Fitting an antibody to a core-binding domain from Fodinibius

A histidine sits in a loop between two helices of our target, the core-binding (CB) domain-containing protein from Fodinibius, with a methionine just before it and several acidic residues just after. The binder is an antibody Fv, numbered sequentially along each chain. Nothing here has been tested at the bench: structures and binding outcomes are all model predictions.

Target sequence: MAQSPLLSKMRTEIRRQQYSYFTERAYIKWVVQFVKYHNMQHPSELDEEDVLRFLIYLEENKEYSLPIQKQALCALLFLYDRILNKPLKTLSRPQVFES

Starting antibody: VH: QVQLVQSGAEVKKPGSSVKVSCKASGGSISDHETSWVRQAPGQGLEWMGWIMPDFGEINYAQKFQGRVIITADESSNTAYMELNSLKSEDTAVYYCAKRGADEVEVGSYTRRIIREIWGQGTMVTVSS VL: DIVLTQTPLSLPVSLGDQASISCRSSQSEDDSNGPLYVHWYLQKPGQSPKLLIYKISKRASGVPDRFSGSGSGTDFTLKISRVEAEDLGVYFCSQQASTSEITFGAGTKLELK

That histidine is the target's H42. Heavy-chain CDR-H2 covers it, along with the target's M1, L6 and M40. CDR-H3 faces the target's E45, while the light chain meets N39, E49 and D50. Each candidate is compared with the baseline, the best design so far.

The first candidate, heavy-chain Y to R at position 109, is predicted to be neutral. The CDR-H3 tyrosine rests against the target's T90, whereas arginine only grazes T90 and the acidic E48, forming no salt bridge. The baseline stays.

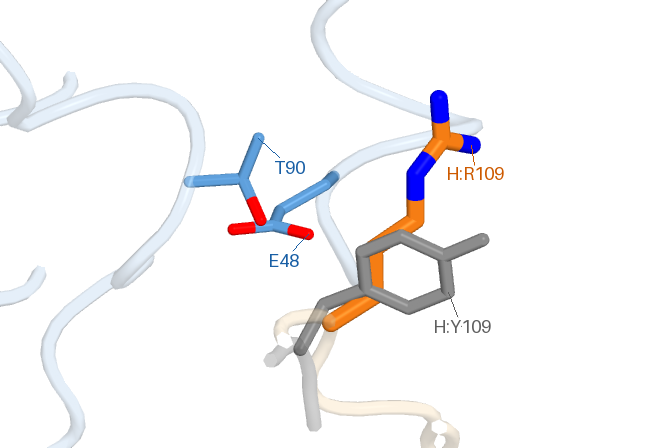
Heavy-chain Y to R at position 109 near target E48 and T90, with the old side chain gray, the new one orange and target residues blue. Dashes in these pictures mark polar contacts in a single prediction; a bond that most other predictions lack is treated as absent in the text.

With heavy-chain E to A at position 33, predicted affinity rises. This CDR-H1 glutamate lies close to the target's E45, negative charge beside negative charge. Alanine makes no lasting contact, so the gain probably comes from relieving repulsion. This becomes the baseline.

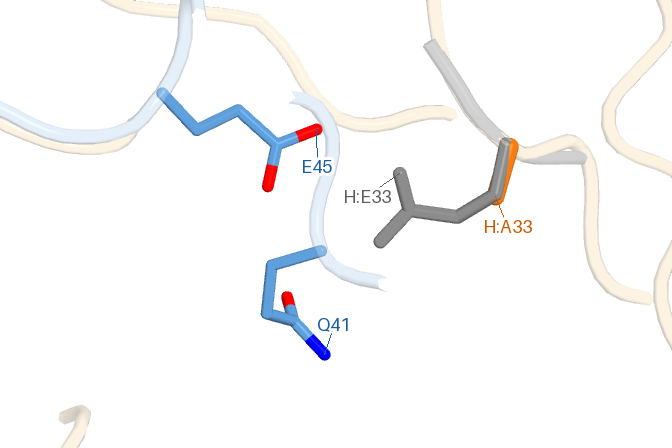
Heavy-chain E to A at position 33, with target Q41 and E45.

Heavy-chain F to Y at position 55 and S to D at position 108 together leave predicted binding about level. Tyrosine keeps most of the phenylalanine's packing, including the target's L6, M40 and H42, and hydrogen-bonds to the Q41 backbone. The aspartate pairs with the target's R93. These polar additions bring no net gain, perhaps because they cost contact with water, and neither is kept.

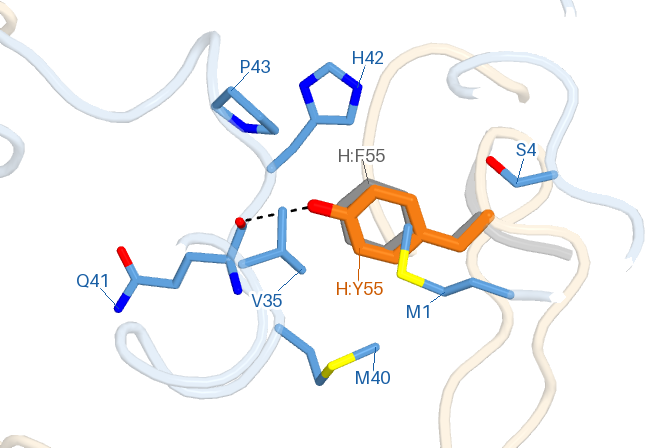
Heavy-chain F to Y at position 55, with target M1, V35, M40, Q41 and H42.

Combining heavy-chain D to E at position 31 with light-chain S to Q at position 98 gives a better predicted binder. Both original residues hardly reach the target. Now the backbone of heavy-chain E31 hydrogen-bonds to the target's H42, and light-chain Q98 lies against its N39. Either could explain the gain, and both enter the baseline.

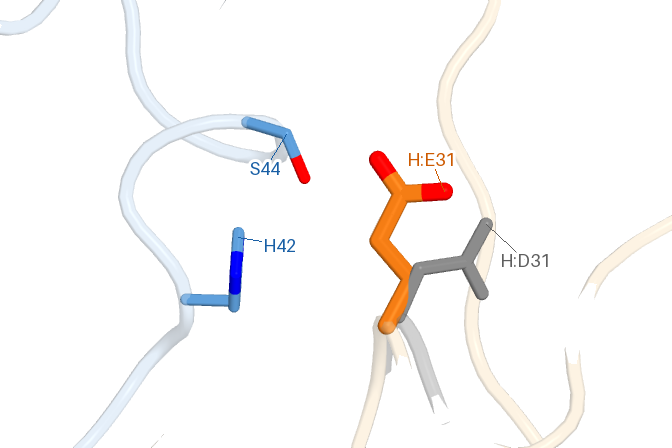
Heavy-chain D to E at position 31, with target H42 and S44.

A candidate with heavy-chain D to L at position 54, heavy-chain A to I at position 101 and light-chain Y to F at position 37 scores far below the baseline in predicted binding. Heavy-chain D54 normally hydrogen-bonds to the target's H42 and, through its backbone, to S4 and L6. Leucine cannot supply a side-chain hydrogen bond, but the complex is too uncertain to single out a cause.

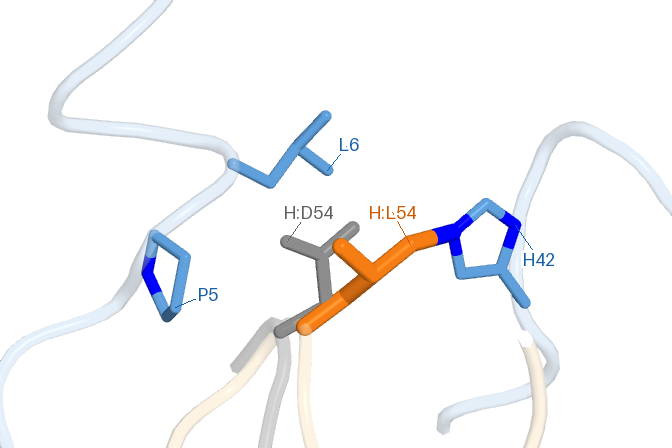
Heavy-chain D to L at position 54, with target P5, L6 and H42.

Predicted affinity holds steady with heavy-chain P to V at position 53, light-chain S to R at position 32 and light-chain Y to L at position 37. The first two positions remain marginal. Light-chain L37 gives up the tyrosine's hydrogen bonds to the target's H38 but still touches N39, suggesting those bonds are dispensable. The baseline is unchanged.

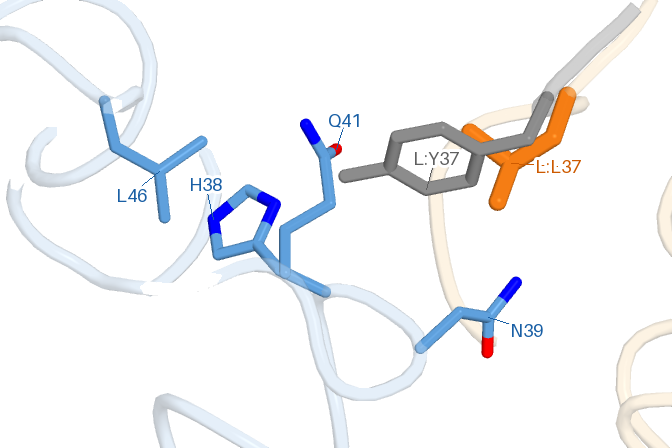
Light-chain Y to L at position 37, with target H38, N39 and Q41.

Heavy-chain H to Q at position 32 plus F to I at position 55 is predicted to bind much worse. Glutamine keeps the histidine's hydrogen bond to the target's S44 but loses the one to E45. Isoleucine packs only against V35, abandoning L6, M40 and H42. Its branch near the backbone may fit poorly here, though either mutation could be responsible.

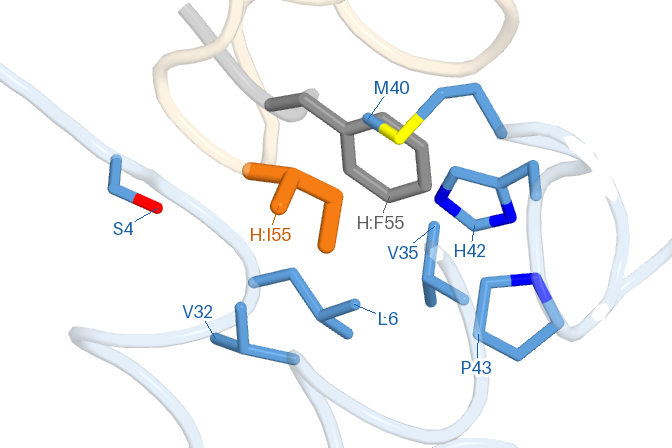
Heavy-chain F to I at position 55, with target L6, V35, M40 and H42.

Light-chain P to Y at position 35 is a neutral mutation in the prediction and is not retained. The CDR-L1 proline leans on the target's Y37, H38 and R53, while the new ring finds no stable partner. Light-chain N33 picks up contact with the target's Y37, which may compensate.

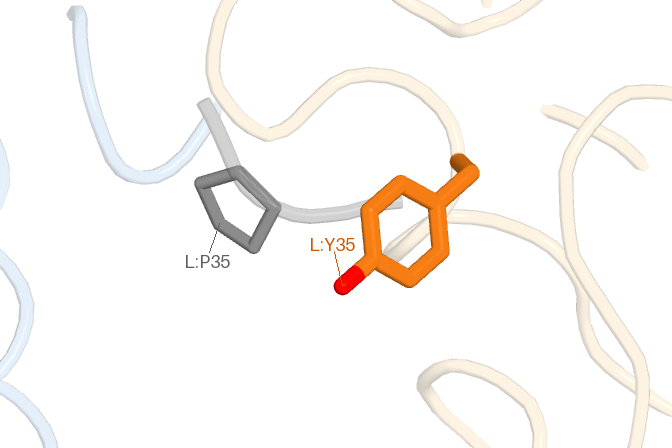
Light-chain P to Y at position 35, with the old binder laid onto the new pose and no target residue close enough to draw.

Mutating light-chain N to D at position 33 also leaves predicted affinity much as it was. Both residues skim the target's Y57, and the new charge approaches K62 without forming a salt bridge. The baseline stands.

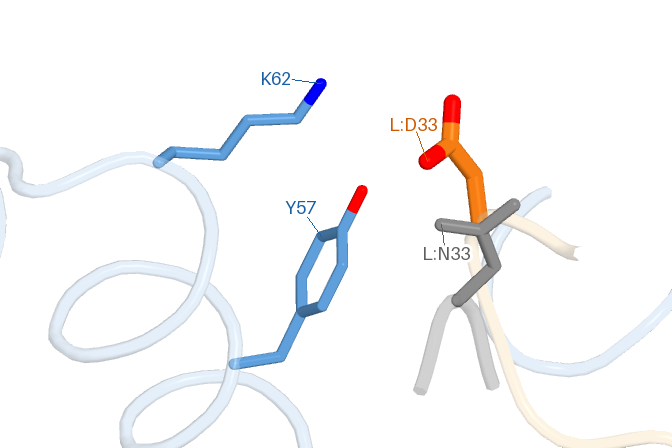
Light-chain N to D at position 33, with target Y57 and K62.

Light-chain A to S at position 97 is predicted to bind about equally well. The CDR-L3 backbone loses a hydrogen bond to the target's N39, which apparently contributes little. Alanine stays.

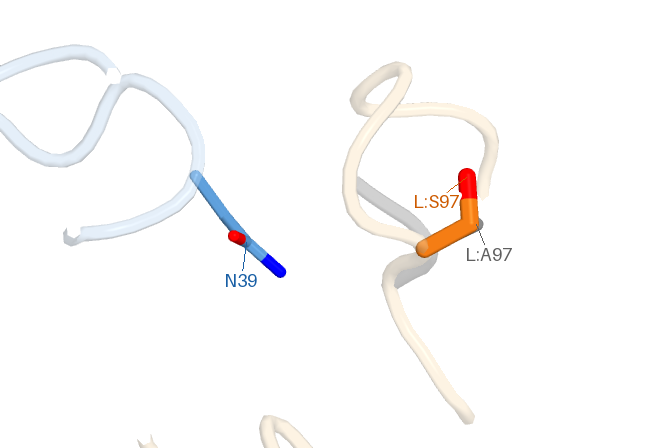
Light-chain A to S at position 97, with target N39.

Predicted affinity falls steeply with heavy-chain D to Q at position 54, F to H at position 55 and E to Q at position 105. These remove the aspartate beside the target's H42, put a polar ring where phenylalanine meets L6 and M40, and neutralize the partner of the target's K89. No reliable binding arrangement emerges, so the blame cannot be divided.

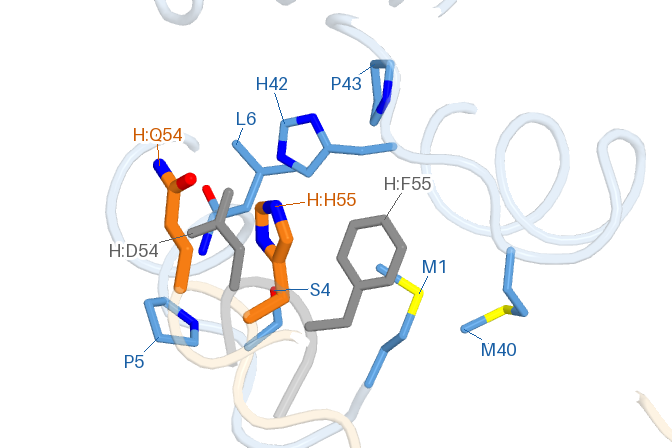
Heavy-chain F to H at position 55 and D to Q at position 54, laid onto the earlier design's pose, with target S4, L6, M40 and H42.

Light-chain Y to E at position 37 is predicted to be neutral, leaving the baseline in place. Glutamate trades the tyrosine's hydrogen bonds with the target's H38 for one with N39. Since this mutation comes alone, it is good evidence that the position needs no aromatic ring.

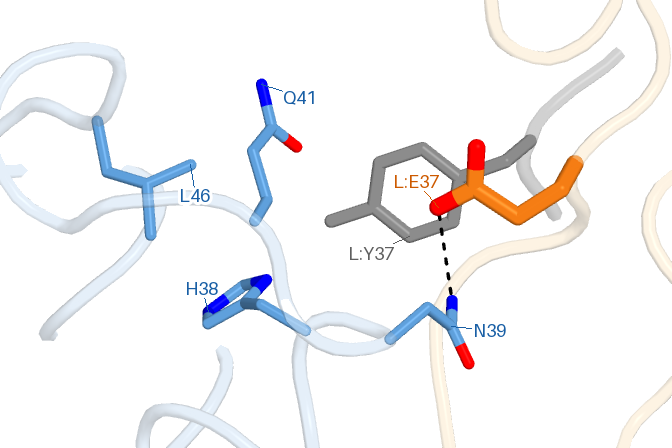
Light-chain Y to E at position 37, with target H38, N39 and Q41.

Heavy-chain D to L at position 54 with F to L at position 55 makes a far poorer predicted binder. Heavy-chain L54 loses the hydrogen bonds to the target's H42 and L6, and L55 shifts toward V32 and K36. Heavy-chain E57 also lets go of the target's M1. The loop seems to slide out of its seat without the aspartate's bonds.

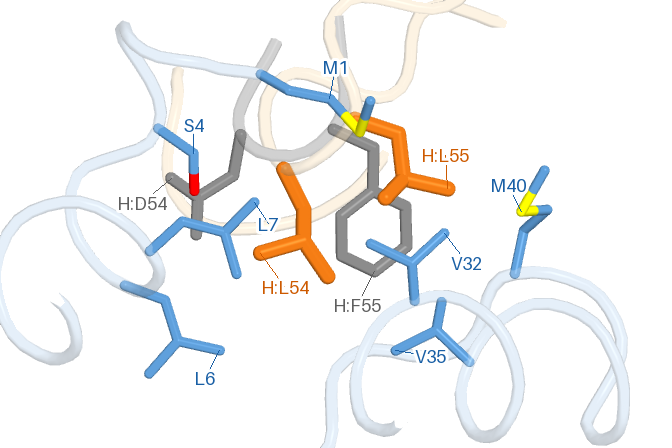
Heavy-chain F to L at position 55 and D to L at position 54, with the old binder laid onto the new pose and target L6, V32, V35 and M40.

Together, heavy-chain D to N at position 54, light-chain P to D at position 35 and light-chain Q to T at position 98 are predicted to be strongly deleterious. The original residues meet the target's H42, R53 and N39 respectively, but the new complex cannot be placed with confidence. Asparagine keeps aspartate's shape, hinting that charge matters, although the light-chain mutations cloud that inference.

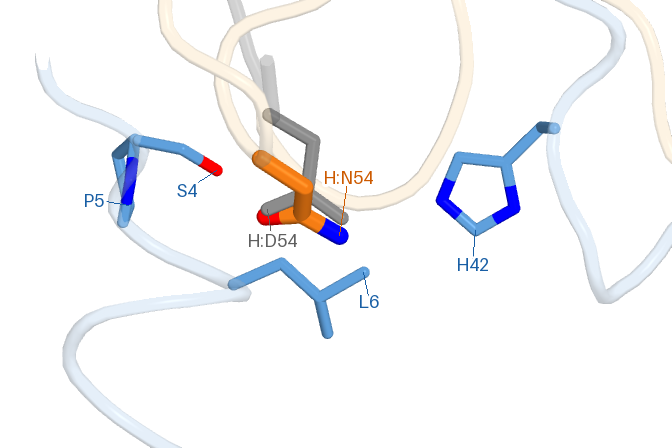
Heavy-chain D to N at position 54, with target S4, L6 and H42.

Heavy-chain H to K at position 32, light-chain E to T at position 29 and light-chain Y to L at position 37 yield a poorer predicted binder. Lysine loses the histidine's hydrogen bonds to the target's S44 and E45, despite its complementary charge. Light-chain position 29 makes no steady contact either way, and L37 was tolerated earlier, so losing the histidine is the likeliest cause.

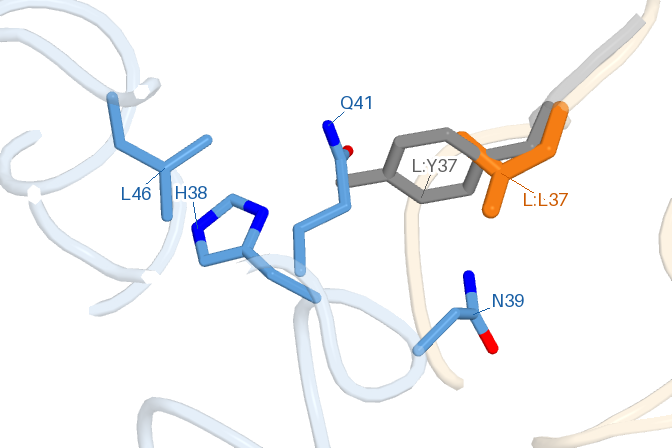
Light-chain Y to L at position 37, with target H38, N39 and Q41.

After heavy-chain E to F at position 57, predicted affinity falls sharply. Glutamate hydrogen-bonds to the backbone of the target's M1 and packs against M1 and M40. Phenylalanine keeps only M40, and heavy-chain F55 moves off both methionines toward L7 and V31. The glutamate probably helps hold CDR-H2 in register.

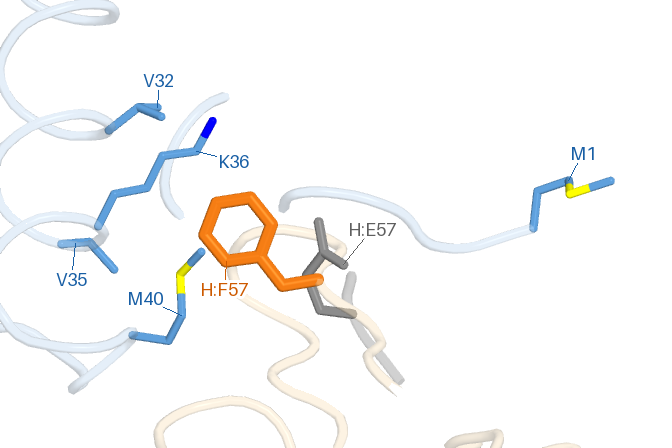
Heavy-chain E to F at position 57, with target M1, V35 and M40.

Heavy-chain M to I at position 52, F to L at position 55 and Y to R at position 109 are jointly predicted to be beneficial. Isoleucine packs on the target's M40, where methionine touched H42. Leucine covers L6, M40 and H42, and arginine now forms a salt bridge with E48. Leucine's earlier poor showing came without heavy-chain D54, and arginine alone was neutral, so context seems to matter and no single mutation can take the credit. All three join the baseline.

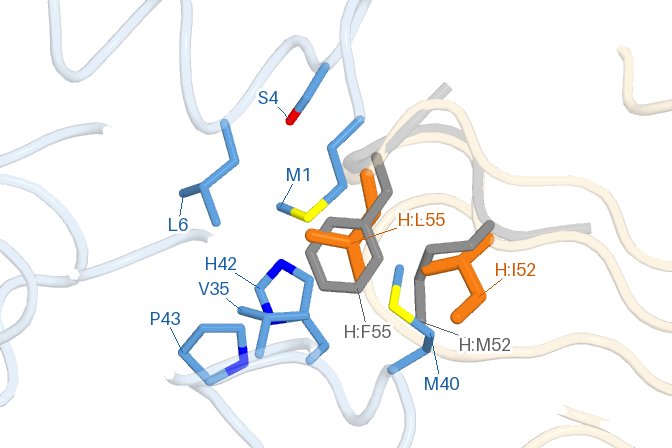
Heavy-chain F to L at position 55 and M to I at position 52, with target L6, M40 and H42.

That candidate is the best overall, with a confidently modelled interface and far better predicted binding than the start. It carries heavy-chain E31, A33, I52, L55 and R109, plus light-chain Q98.

Final antibody: VH: QVQLVQSGAEVKKPGSSVKVSCKASGGSISEHATSWVRQAPGQGLEWMGWIIPDLGEINYAQKFQGRVIITADESSNTAYMELNSLKSEDTAVYYCAKRGADEVEVGSRTRRIIREIWGQGTMVTVSS VL: DIVLTQTPLSLPVSLGDQASISCRSSQSEDDSNGPLYVHWYLQKPGQSPKLLIYKISKRASGVPDRFSGSGSGTDFTLKISRVEAEDLGVYFCSQQAQTSEITFGAGTKLELK

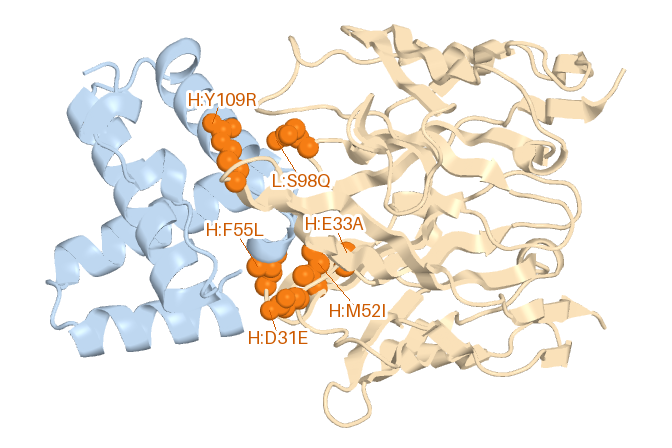
The final complex, with the target pale blue, the binder pale orange and side chains that differ from the start as orange spheres.

For this target, the predictions favor a well-seated CDR-H2. Heavy-chain position 54 appears to want aspartate against the target's H42: every candidate replacing it fares far worse, though always with other mutations. Heavy-chain E57 secures the target's M1, and a bulky ring there is costly. Between them, position 55 suits phenylalanine, tyrosine or, in the right company, leucine over the target's L6 and M40. Isoleucine and histidine there appear only in much poorer predicted binders.

Along the target's acidic stretch, the predictions favor keeping heavy-chain H32 and avoiding negative charge at heavy-chain position 33. In the final model, heavy-chain R99, R109 and R111 pair with the target's E45, E48 and E49, and light-chain K55 and K58 with D50 and E49. The light chain's contacts around the target's H38 and N39 look more forgiving, accepting varied side chains with little predicted change.